The starting design is a nanobody that lies against a helical surface of ribonuclease P protein component 4 from Methanocella, touching it with all three CDR loops. The structures are computed, and every verdict on binding likewise comes from a prediction about the interface, with nothing measured.

Target sequence: MKGKSKKGRDQRSFNVDLANQRIERLFEMAAEVYPERPDLADRYVDIARRISMRHRVSIPRELKRNVCKDCYAYLRPGSNARVRADGHNVVITCLKCGGVRRYPYK

Starting nanobody: QVQLVESGGGLVQAGGSLRLACIASGRDFIPLVMAWFRQAPGKEREFVAAIDLILDSTYYGESVKGRFTISRDNAKNTVYLQMNRLKPEDTAVYFCAADINYDLDVSPPENYDFWGQGTQVTVSS

Modelled complex:
């Protein structure tokens, strides 16, 4: 077996794991600060998005719903975002910019 | 704008200890990694230690591992370097650096966006 790419795969796996941990922690921090500092929550989410793009790591689907697709604000349902069901979709409305996105149920 | 200010440098005898501080200022400044580097005369900058401010992970250069400890005070936006069992070889200007782009490798100095002015540490025999 030619194992020459094993070190490259191990480093990439480590890099992906590190990026995922940072993204998840940043969304936790955004949720924690949002009630007092929604501007800071937006900053944490922006950092998480940059990590995702820079390292080509997807933000988990459940966390993507906490980010407005149009203005990129951190979305807190019941506060700056409205969430409702529409047949087979979850409909999220950003109350800051008015953006609406529909997401299918699993 | 962003400023990093080091303090705590000075002259100390071998075997002694020093504690460096780096105070970061700037209202829109969110450092993601902060690090210490050092440079002795005629040498390249050497990685000393780093702390990931999101994950709280710490990293050390091999020459200081076990003797130096990096830590932070979130309330004061300050990072510390506790230097124990100092040796003459630790004599250098110590620089604080901050990474806002969250590069994966913490040891290359080119991955840091902001730098302090440096503080001199001199360890006498």
């Amino acid at each position: 077996m030619k194992g020459k790419s094993k070190k490259g795969r191990d480093q990439r796996s480590f890099n992906v794991d590190l990026a995922n941990q940072r993204i998840e922690r940043l969304f936790e921090m955004a949720a924690e600060v949002y009630p007092e500092r929604p501007d800071l929550a937006d900053r944490y989410v922006d950092i998480a998005r940059r990590i995702s793009m820079r390292h080509r790591v997807s933000i988990p689907r459940e966390l993507k719903r906490n980010v407005c697709k149009d203005c990129y604000a951190y979305l807190r349902p019941g506060s700056n975002a409205r969430v409702r069901a529409d047949g087979h979709n979850v409909v999220i409305t950003c109350l800051k910019c008015g953006g609406v996105r529909r997401y299918p149920y699993k | 704008q962003v400023q990093l200010v080091e303090s705590g440098g000075g002259l100390v005898q071998a075997g002694g200890s020093l504690r460096l501080a780096c105070i970061a200022s700037g209202r829109d400044f969110i450092p993601l990694v902060m690090a210490w580097f050092r440079q002795a005369p005629g040498k390249e900058r050497e990685f000393v230690a780093a702390i990931d401010l999101i994950l709280d992970s710490t990293y050390y250069g091999e020459s200081v591992k076990g003797r130096f400890t990096i830590s932070r005070d979130n309330a004061k936006n300050t990072v510390y370097l506790q230097m124990n069992r100092l040796k003459p070889e630790d004599t250098a200007v110590y620089f604080c650096a901050a990474d806002i782009n969250y590069d994966l490798d913490v040891s290359p100095p080119e991955n840091y966006d902001f730098w302090g002015q440096g503080t001199q540490v001199t360890v006498s025999s």

Residues are numbered sequentially along each chain, not by an antibody scheme. In CDR1, the backbone of Asp28 hydrogen-bonds to the target's Arg43, Ile30 rests against its Arg43 and Tyr44, and Leu32 meets its Ile47. In CDR2, Asp52 forms a salt bridge with the target's Arg22, Ile54 covers its Arg25, Leu26 and Met29, and Leu55 lies along its Gln21, Arg22 and Arg25. In CDR3, Tyr102 touches the target's Ile51 and makes a backbone hydrogen bond to its His55, Asp103 pairs with its Arg54, and Leu104 sits against its Asn15, Leu18 and His55. Each trial edits the nanobody and is compared with the baseline, the best design so far.

The first trial, Asp99Met + Ile100Val, is predicted to bind better. Neither CDR3 position makes steady contact with the target before or after, although the binder's Ile54 now also reaches the target's Arg22. The benefit may be indirect, perhaps through the shape of the loop. Both edits enter the baseline.

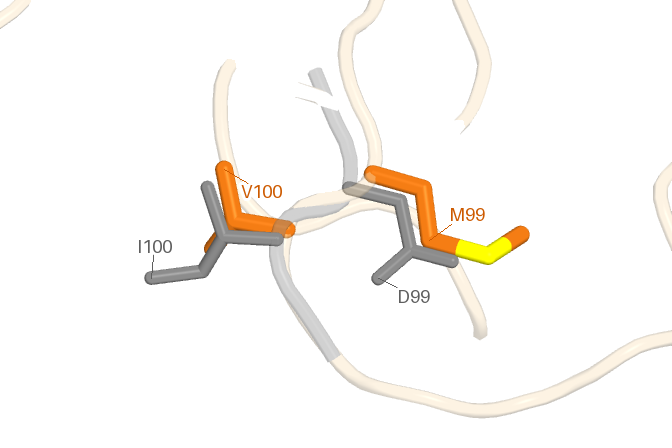
Asp99Met and Ile100Val, with no target residue close enough to draw; in the close-ups, old side chains are gray, new ones orange and target residues blue. Only one of the repeated predictions is pictured each time, with dashes for its possible hydrogen bonds; the text counts only contacts that most of the models share.

Leu55Trp + Asp103Gly scores far below the baseline, and the model cannot place the variant reliably. Tryptophan may be too bulky for leucine's place along the target's Gln21, Arg22 and Arg25, while glycine has no carboxylate to offer its Arg54. Either could account for the result.

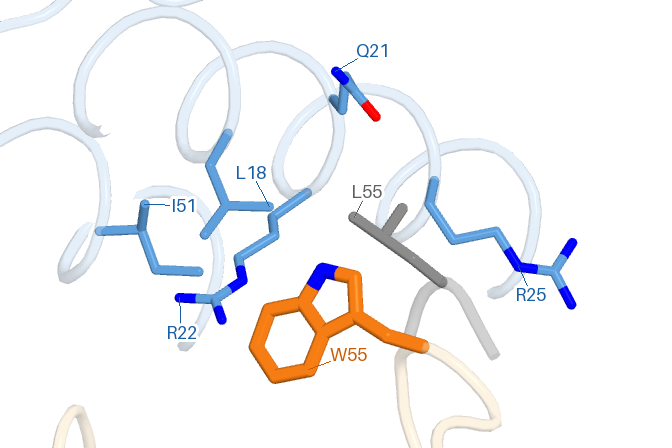
Leu55Trp with target residues Leu18, Gln21, Arg22, Arg25 and Ile51.

With Asp103Glu + Ser107Ala, the modelled interface improves. Glutamate, one methylene longer than aspartate, keeps the salt bridge to the target's Arg54, and the residue gains a backbone hydrogen bond with its Arg22. Position 107 has no steady contact in either form, so Glu103 is the likelier contributor, though it is not tested alone. Both edits are carried forward.

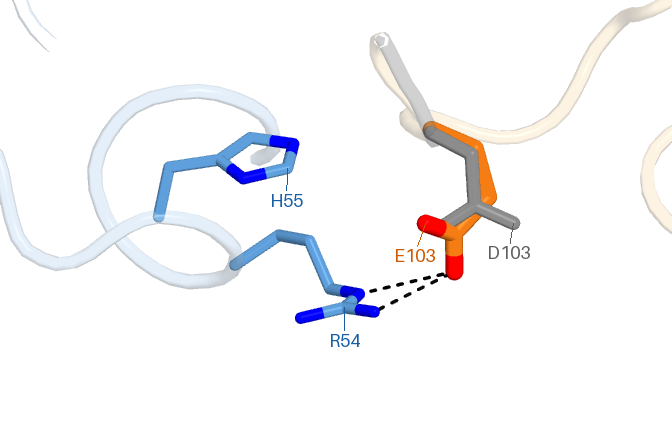
Asp103Glu beside the target's Arg54 and His55.

Glu103Asp + Leu104Phe scores about level with the baseline. Aspartate retains the bridge to the target's Arg54 but loses the hydrogen bond with Arg22. Phenylalanine keeps leucine's contacts with the target's Asn15, Leu18, Arg22 and His55 and adds Ala19. A small loss and a small gain may cancel, and the baseline stands.

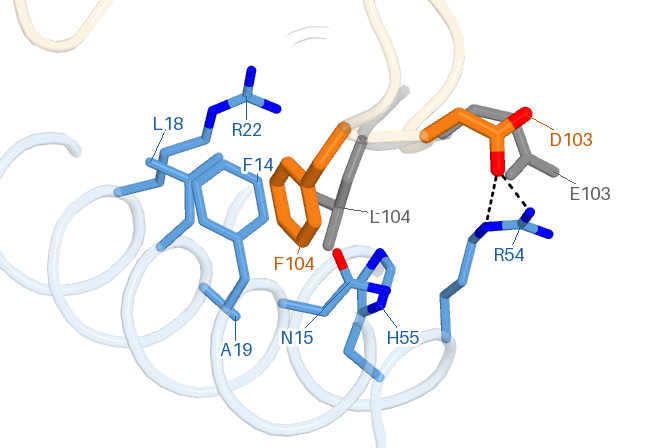
Leu104Phe and Glu103Asp with target residues including Asn15, Leu18, Ala19, Arg22 and Arg54.

Ile30Gln + Asp52Gln is a far poorer predicted binder, with no dependable placement on the target. Ile30 offers a nonpolar surface to the target's Arg43, Tyr44 and Ile47, and Asp52 offers a negative charge to its Arg22. Polar, neutral glutamine replaces neither property, and the two losses cannot be separated.

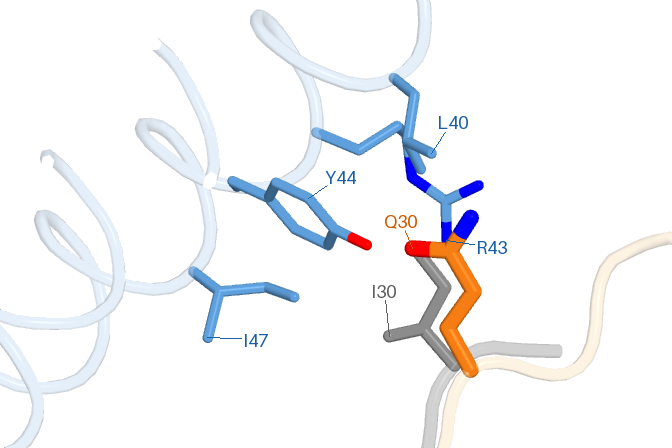
Ile30Gln, laid onto the earlier design's pose, with the target's Leu40, Arg43, Tyr44 and Ile47.

Tyr59His + Leu104Met leaves predicted binding essentially unchanged and is not adopted. Tyr59, in CDR2, only grazes the target's Leu18, and histidine has no lasting contact. Flexible, nonpolar methionine preserves the contacts of Leu104 and, like phenylalanine, reaches the target's Ala19 with no evident reward.

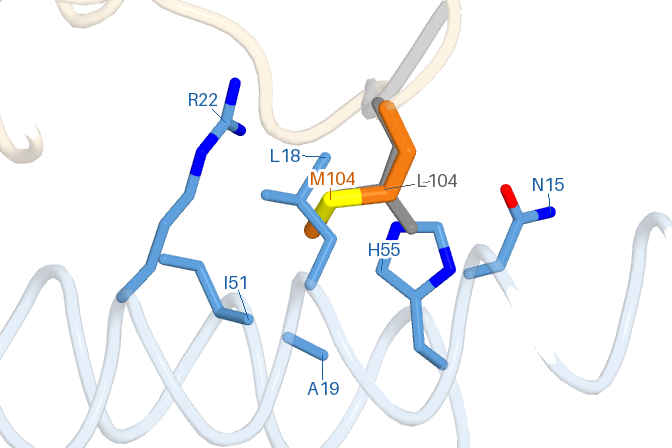
Leu104Met with target residues including Asn15, Leu18, Ala19, Arg22 and His55.

Asp52Tyr + Leu104Phe is predicted to diminish binding sharply, and the pose becomes uncertain. Since Phe104 was tolerated earlier, suspicion falls on Tyr52, which puts a large neutral ring where a small carboxylate paired with the target's Arg22.

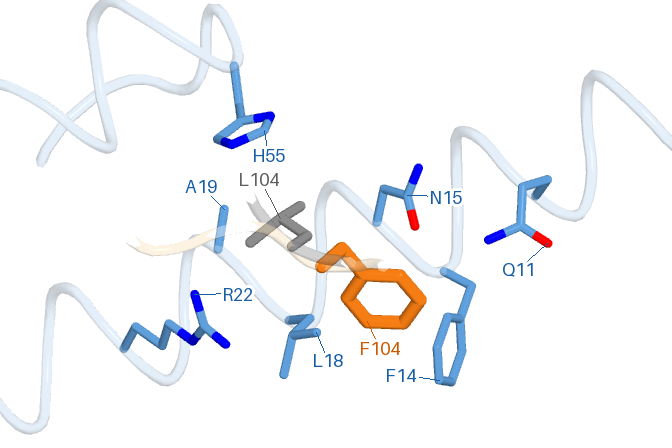
Leu104Phe, laid onto the earlier design's pose, with target residues including Asn15, Leu18, Arg22 and His55.

Under Val33Ala + Glu103Asp, the modelled interface deteriorates. Alanine gives up the faint contact between CDR1's Val33 and the target's Arg22, and Asp103 again keeps the bridge to Arg54 without the hydrogen bond to Arg22. The binder's Tyr102 also loses touch with the target's Ile47. These modest losses may add up.

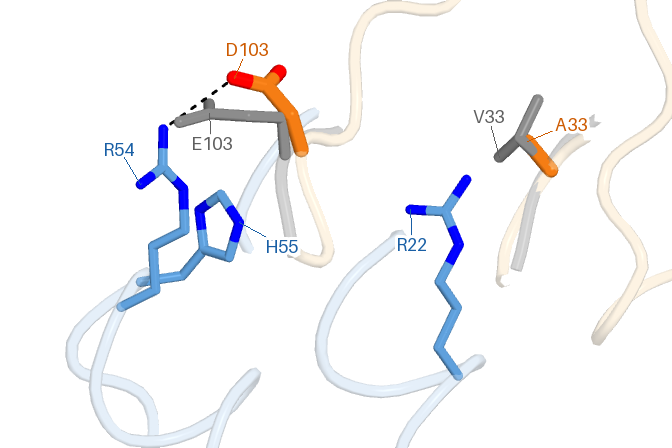
Glu103Asp and Val33Ala with the target's Arg22, Arg54 and His55.

Tyr59Met + Leu104Ala scores about the same as the baseline, which is retained. Met59 makes no steady contact, and Ala104 keeps only the target's Asn15, letting go of Leu18, Arg22 and His55. The binder's Leu32 picks up the target's Ile51, which may compensate. Even so, position 104 appears to matter less than its broad contact suggests.

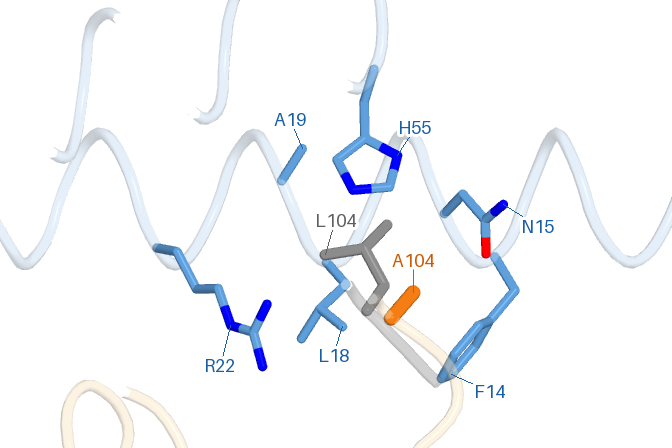
Leu104Ala with target residues including Asn15, Leu18, Arg22 and His55.

Leu32Ser + Leu55Ile is predicted to bind much worse. Isoleucine still lies along the target's Gln21, Arg22 and Arg25, but small, polar serine loses the hydrophobic contact with its Ile47. The binder's Tyr102 also parts from the target's Arg54. Ser32 is the more obvious suspect, although isoleucine's different branching could carry a cost too.

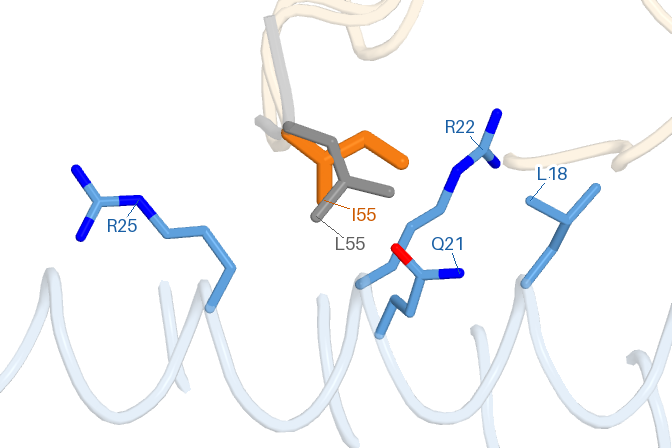
Leu55Ile with the target's Leu18, Gln21, Arg22 and Arg25.

Met99Asp + Glu103Asp, which restores two starting residues, scores below the baseline. Position 99 still has no steady contact, and Asp103 holds the target's Arg54 but not its Arg22. Nearby, the binder's Tyr102 loses the target's Arg54 and Leu104 loses its Arg22. This suggests that Met99, Glu103 or both help seat CDR3.

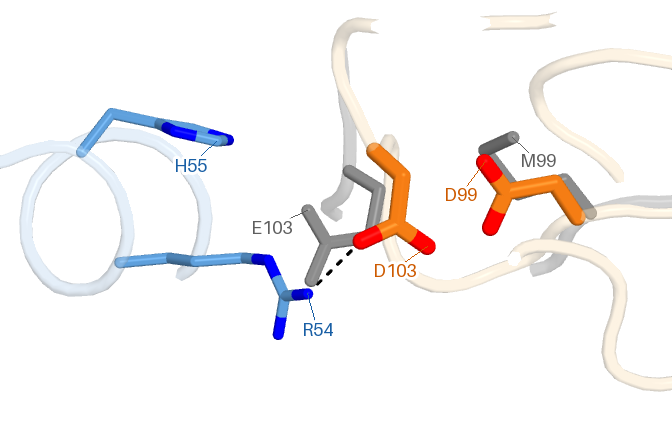
Glu103Asp and Met99Asp with the target's Arg54 and His55.

Phe29Val + Tyr102Thr is predicted to boost binding. In CDR1, valine brushes the target's Arg43, where phenylalanine had no steady partner. In the baseline, Tyr102 touches the target's Ile47, Arg50, Ile51 and Arg54; threonine keeps only Arg50 and Ile51, along with the backbone hydrogen bond to His55. The smaller side chains may settle more easily, but the contacts alone do not explain the gain. Both edits join the baseline.

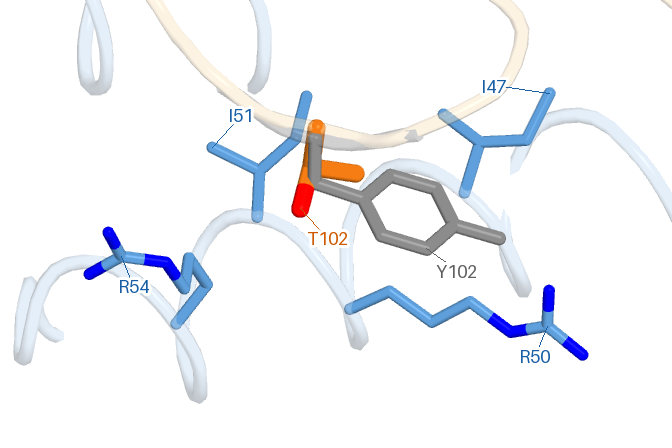
Tyr102Thr with the target's Ile47, Arg50, Ile51 and Arg54.

Asp28Leu + Thr102Asp scores far below this new baseline. Leu28 keeps the hydrogen bond to the target's Arg43, which uses the backbone. Asp102 retains the target's Ile51 and His55, loses its Arg50 and even gains a salt bridge with its Arg54. That bridge is evidently not enough. Placing a charge against nonpolar Ile51 may be costly, as may removing an acid near Arg43.

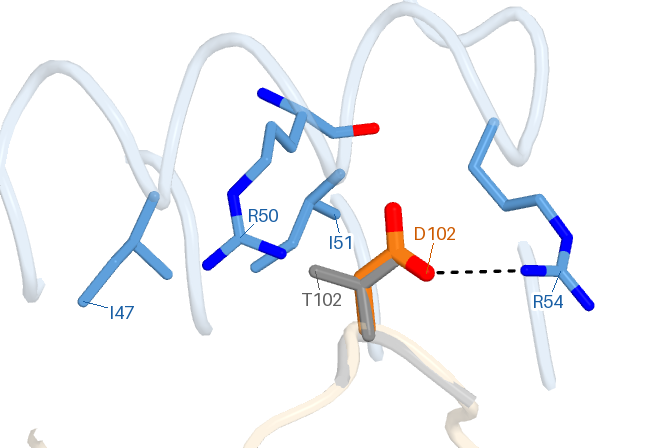
Thr102Asp with the target's Ile47, Arg50, Ile51 and Arg54.

Asp28Gln + Leu55Pro is a much poorer predicted binder, and no trustworthy pose emerges. Glutamine removes the negative charge near the target's Arg43. Proline constrains the CDR2 backbone and lacks leucine's reach along the target's Gln21, Arg22 and Arg25. The cost could lie with either.

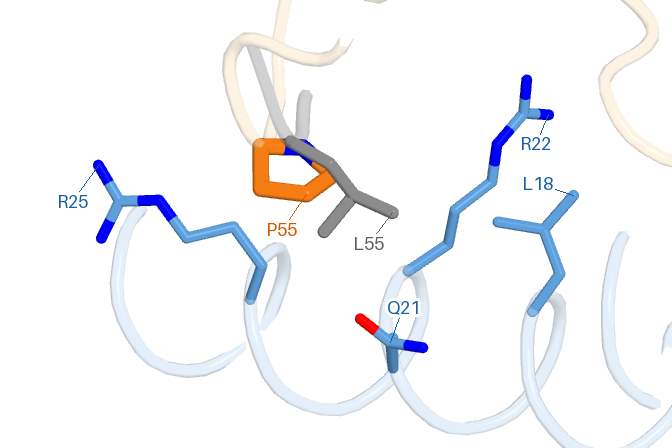
Leu55Pro, laid onto the earlier design's pose, with the target's Leu18, Gln21, Arg22 and Arg25.

With Leu32Trp + Thr102Ala, the modelled interface deteriorates severely, leaving the nanobody's position in doubt. Tryptophan may crowd the target's Ile47, while alanine offers less surface than threonine to its Arg50 and Ile51. Both edits affect the same hydrophobic patch, and neither is isolated.

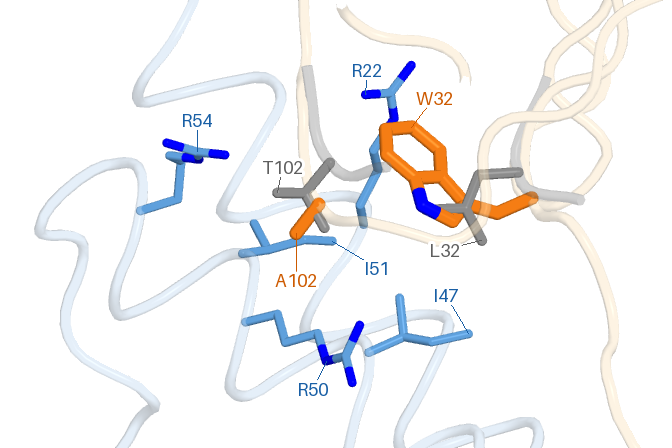
Thr102Ala and Leu32Trp with the target's Arg22, Ile47, Arg50, Ile51 and Arg54.

Leu55Tyr + Leu104Asn is predicted to bind far worse, again without a reliable pose. Position 104 has accepted phenylalanine, methionine and alanine, which points toward Tyr55, another large ring facing the target's Gln21, Arg22 and Arg25. Those accepted residues are all nonpolar, however, so asparagine beside the target's Leu18 may also contribute.

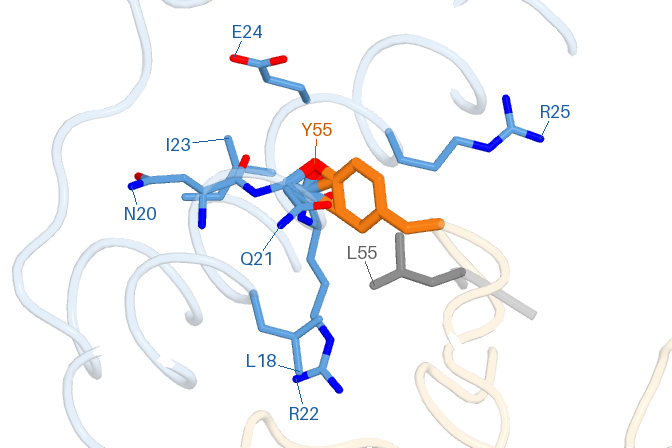
Leu55Tyr with target residues including Leu18, Gln21, Arg22 and Arg25.

Asp52Glu + Glu103Asp scores below the baseline. The salt bridges to the target's Arg22 and Arg54 both survive, Glu52 also leans on Arg22, and Asp103 adds a hydrogen bond to the target's His55. Yet the pose shifts. The binder's Arg27 and Ile30 gain the target's Arg43 and Leu40 respectively, while Thr102 trades the target's Arg50, Ile51 and His55 for Arg22. The lengths of the two acids, and not just their charges, seem to set how the nanobody sits.

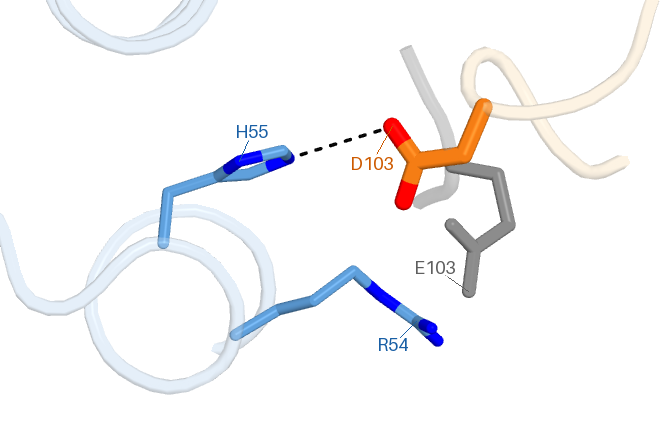
Glu103Asp beside the target's Arg54 and His55.

Val29His + Ile30Tyr is predicted to diminish binding. Histidine loses valine's light touch on the target's Arg43, and tyrosine reaches its Leu40 at the expense of Arg43, Tyr44 and Ile47. The ring probably cannot occupy the niche that suits compact isoleucine.

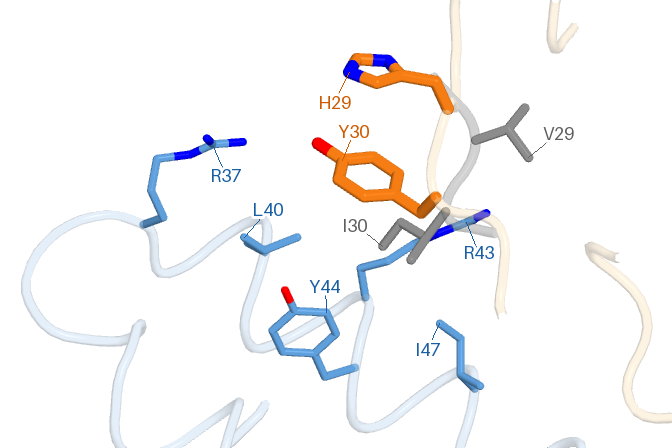
Ile30Tyr and Val29His with the target's Arg37, Leu40, Arg43, Tyr44 and Ile47.

The best design overall carries Phe29Val + Asp99Met + Ile100Val + Tyr102Thr + Asp103Glu + Ser107Ala. It is predicted to bind far better than the start, and its interface is modelled with confidence.

Final nanobody: QVQLVESGGGLVQAGGSLRLACIASGRDVIPLVMAWFRQAPGKEREFVAAIDLILDSTYYGESVKGRFTISRDNAKNTVYLQMNRLKPEDTAVYFCAAMVNTELDVAPPENYDFWGQGTQVTVSS

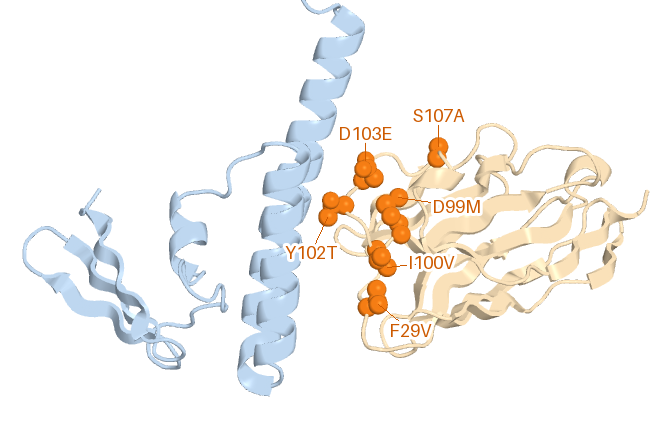
The final complex, with the target pale blue, the binder pale orange and side chains that differ from the start as orange spheres.

Against this arginine-rich surface, the predictions favor well-placed acids among moderately sized nonpolar side chains, though paired edits make each single preference an inference. The binder's Asp52 should face the target's Arg22, and its Glu103 the target's Arg54. Asp28 is worth keeping near the target's Arg43, even though their hydrogen bond uses the backbone. The binder's Ile30 and Leu32 suit the patch around the target's Tyr44 and Ile47, while Ile54 and Leu55 cover the helix from the target's Gln21 to Leu26. Compact, neutral Thr102 suits the target's Arg50 and Ile51 and preserves the backbone hydrogen bond to its His55.

Binder positions 59 and 104 appear more forgiving, the latter accepting small or large nonpolar residues. Val29, Met99, Val100 and Ala107 accompany predicted gains with little or no direct contact. The predictions disfavor large rings at binder positions 30, 32, 52 and 55, polar residues at 30 and 32, proline at 55, and loss of the charge at 52 or 103. Nor do they reward an acid beside every arginine: the variant with an extra salt bridge from position 102 scores far below its baseline.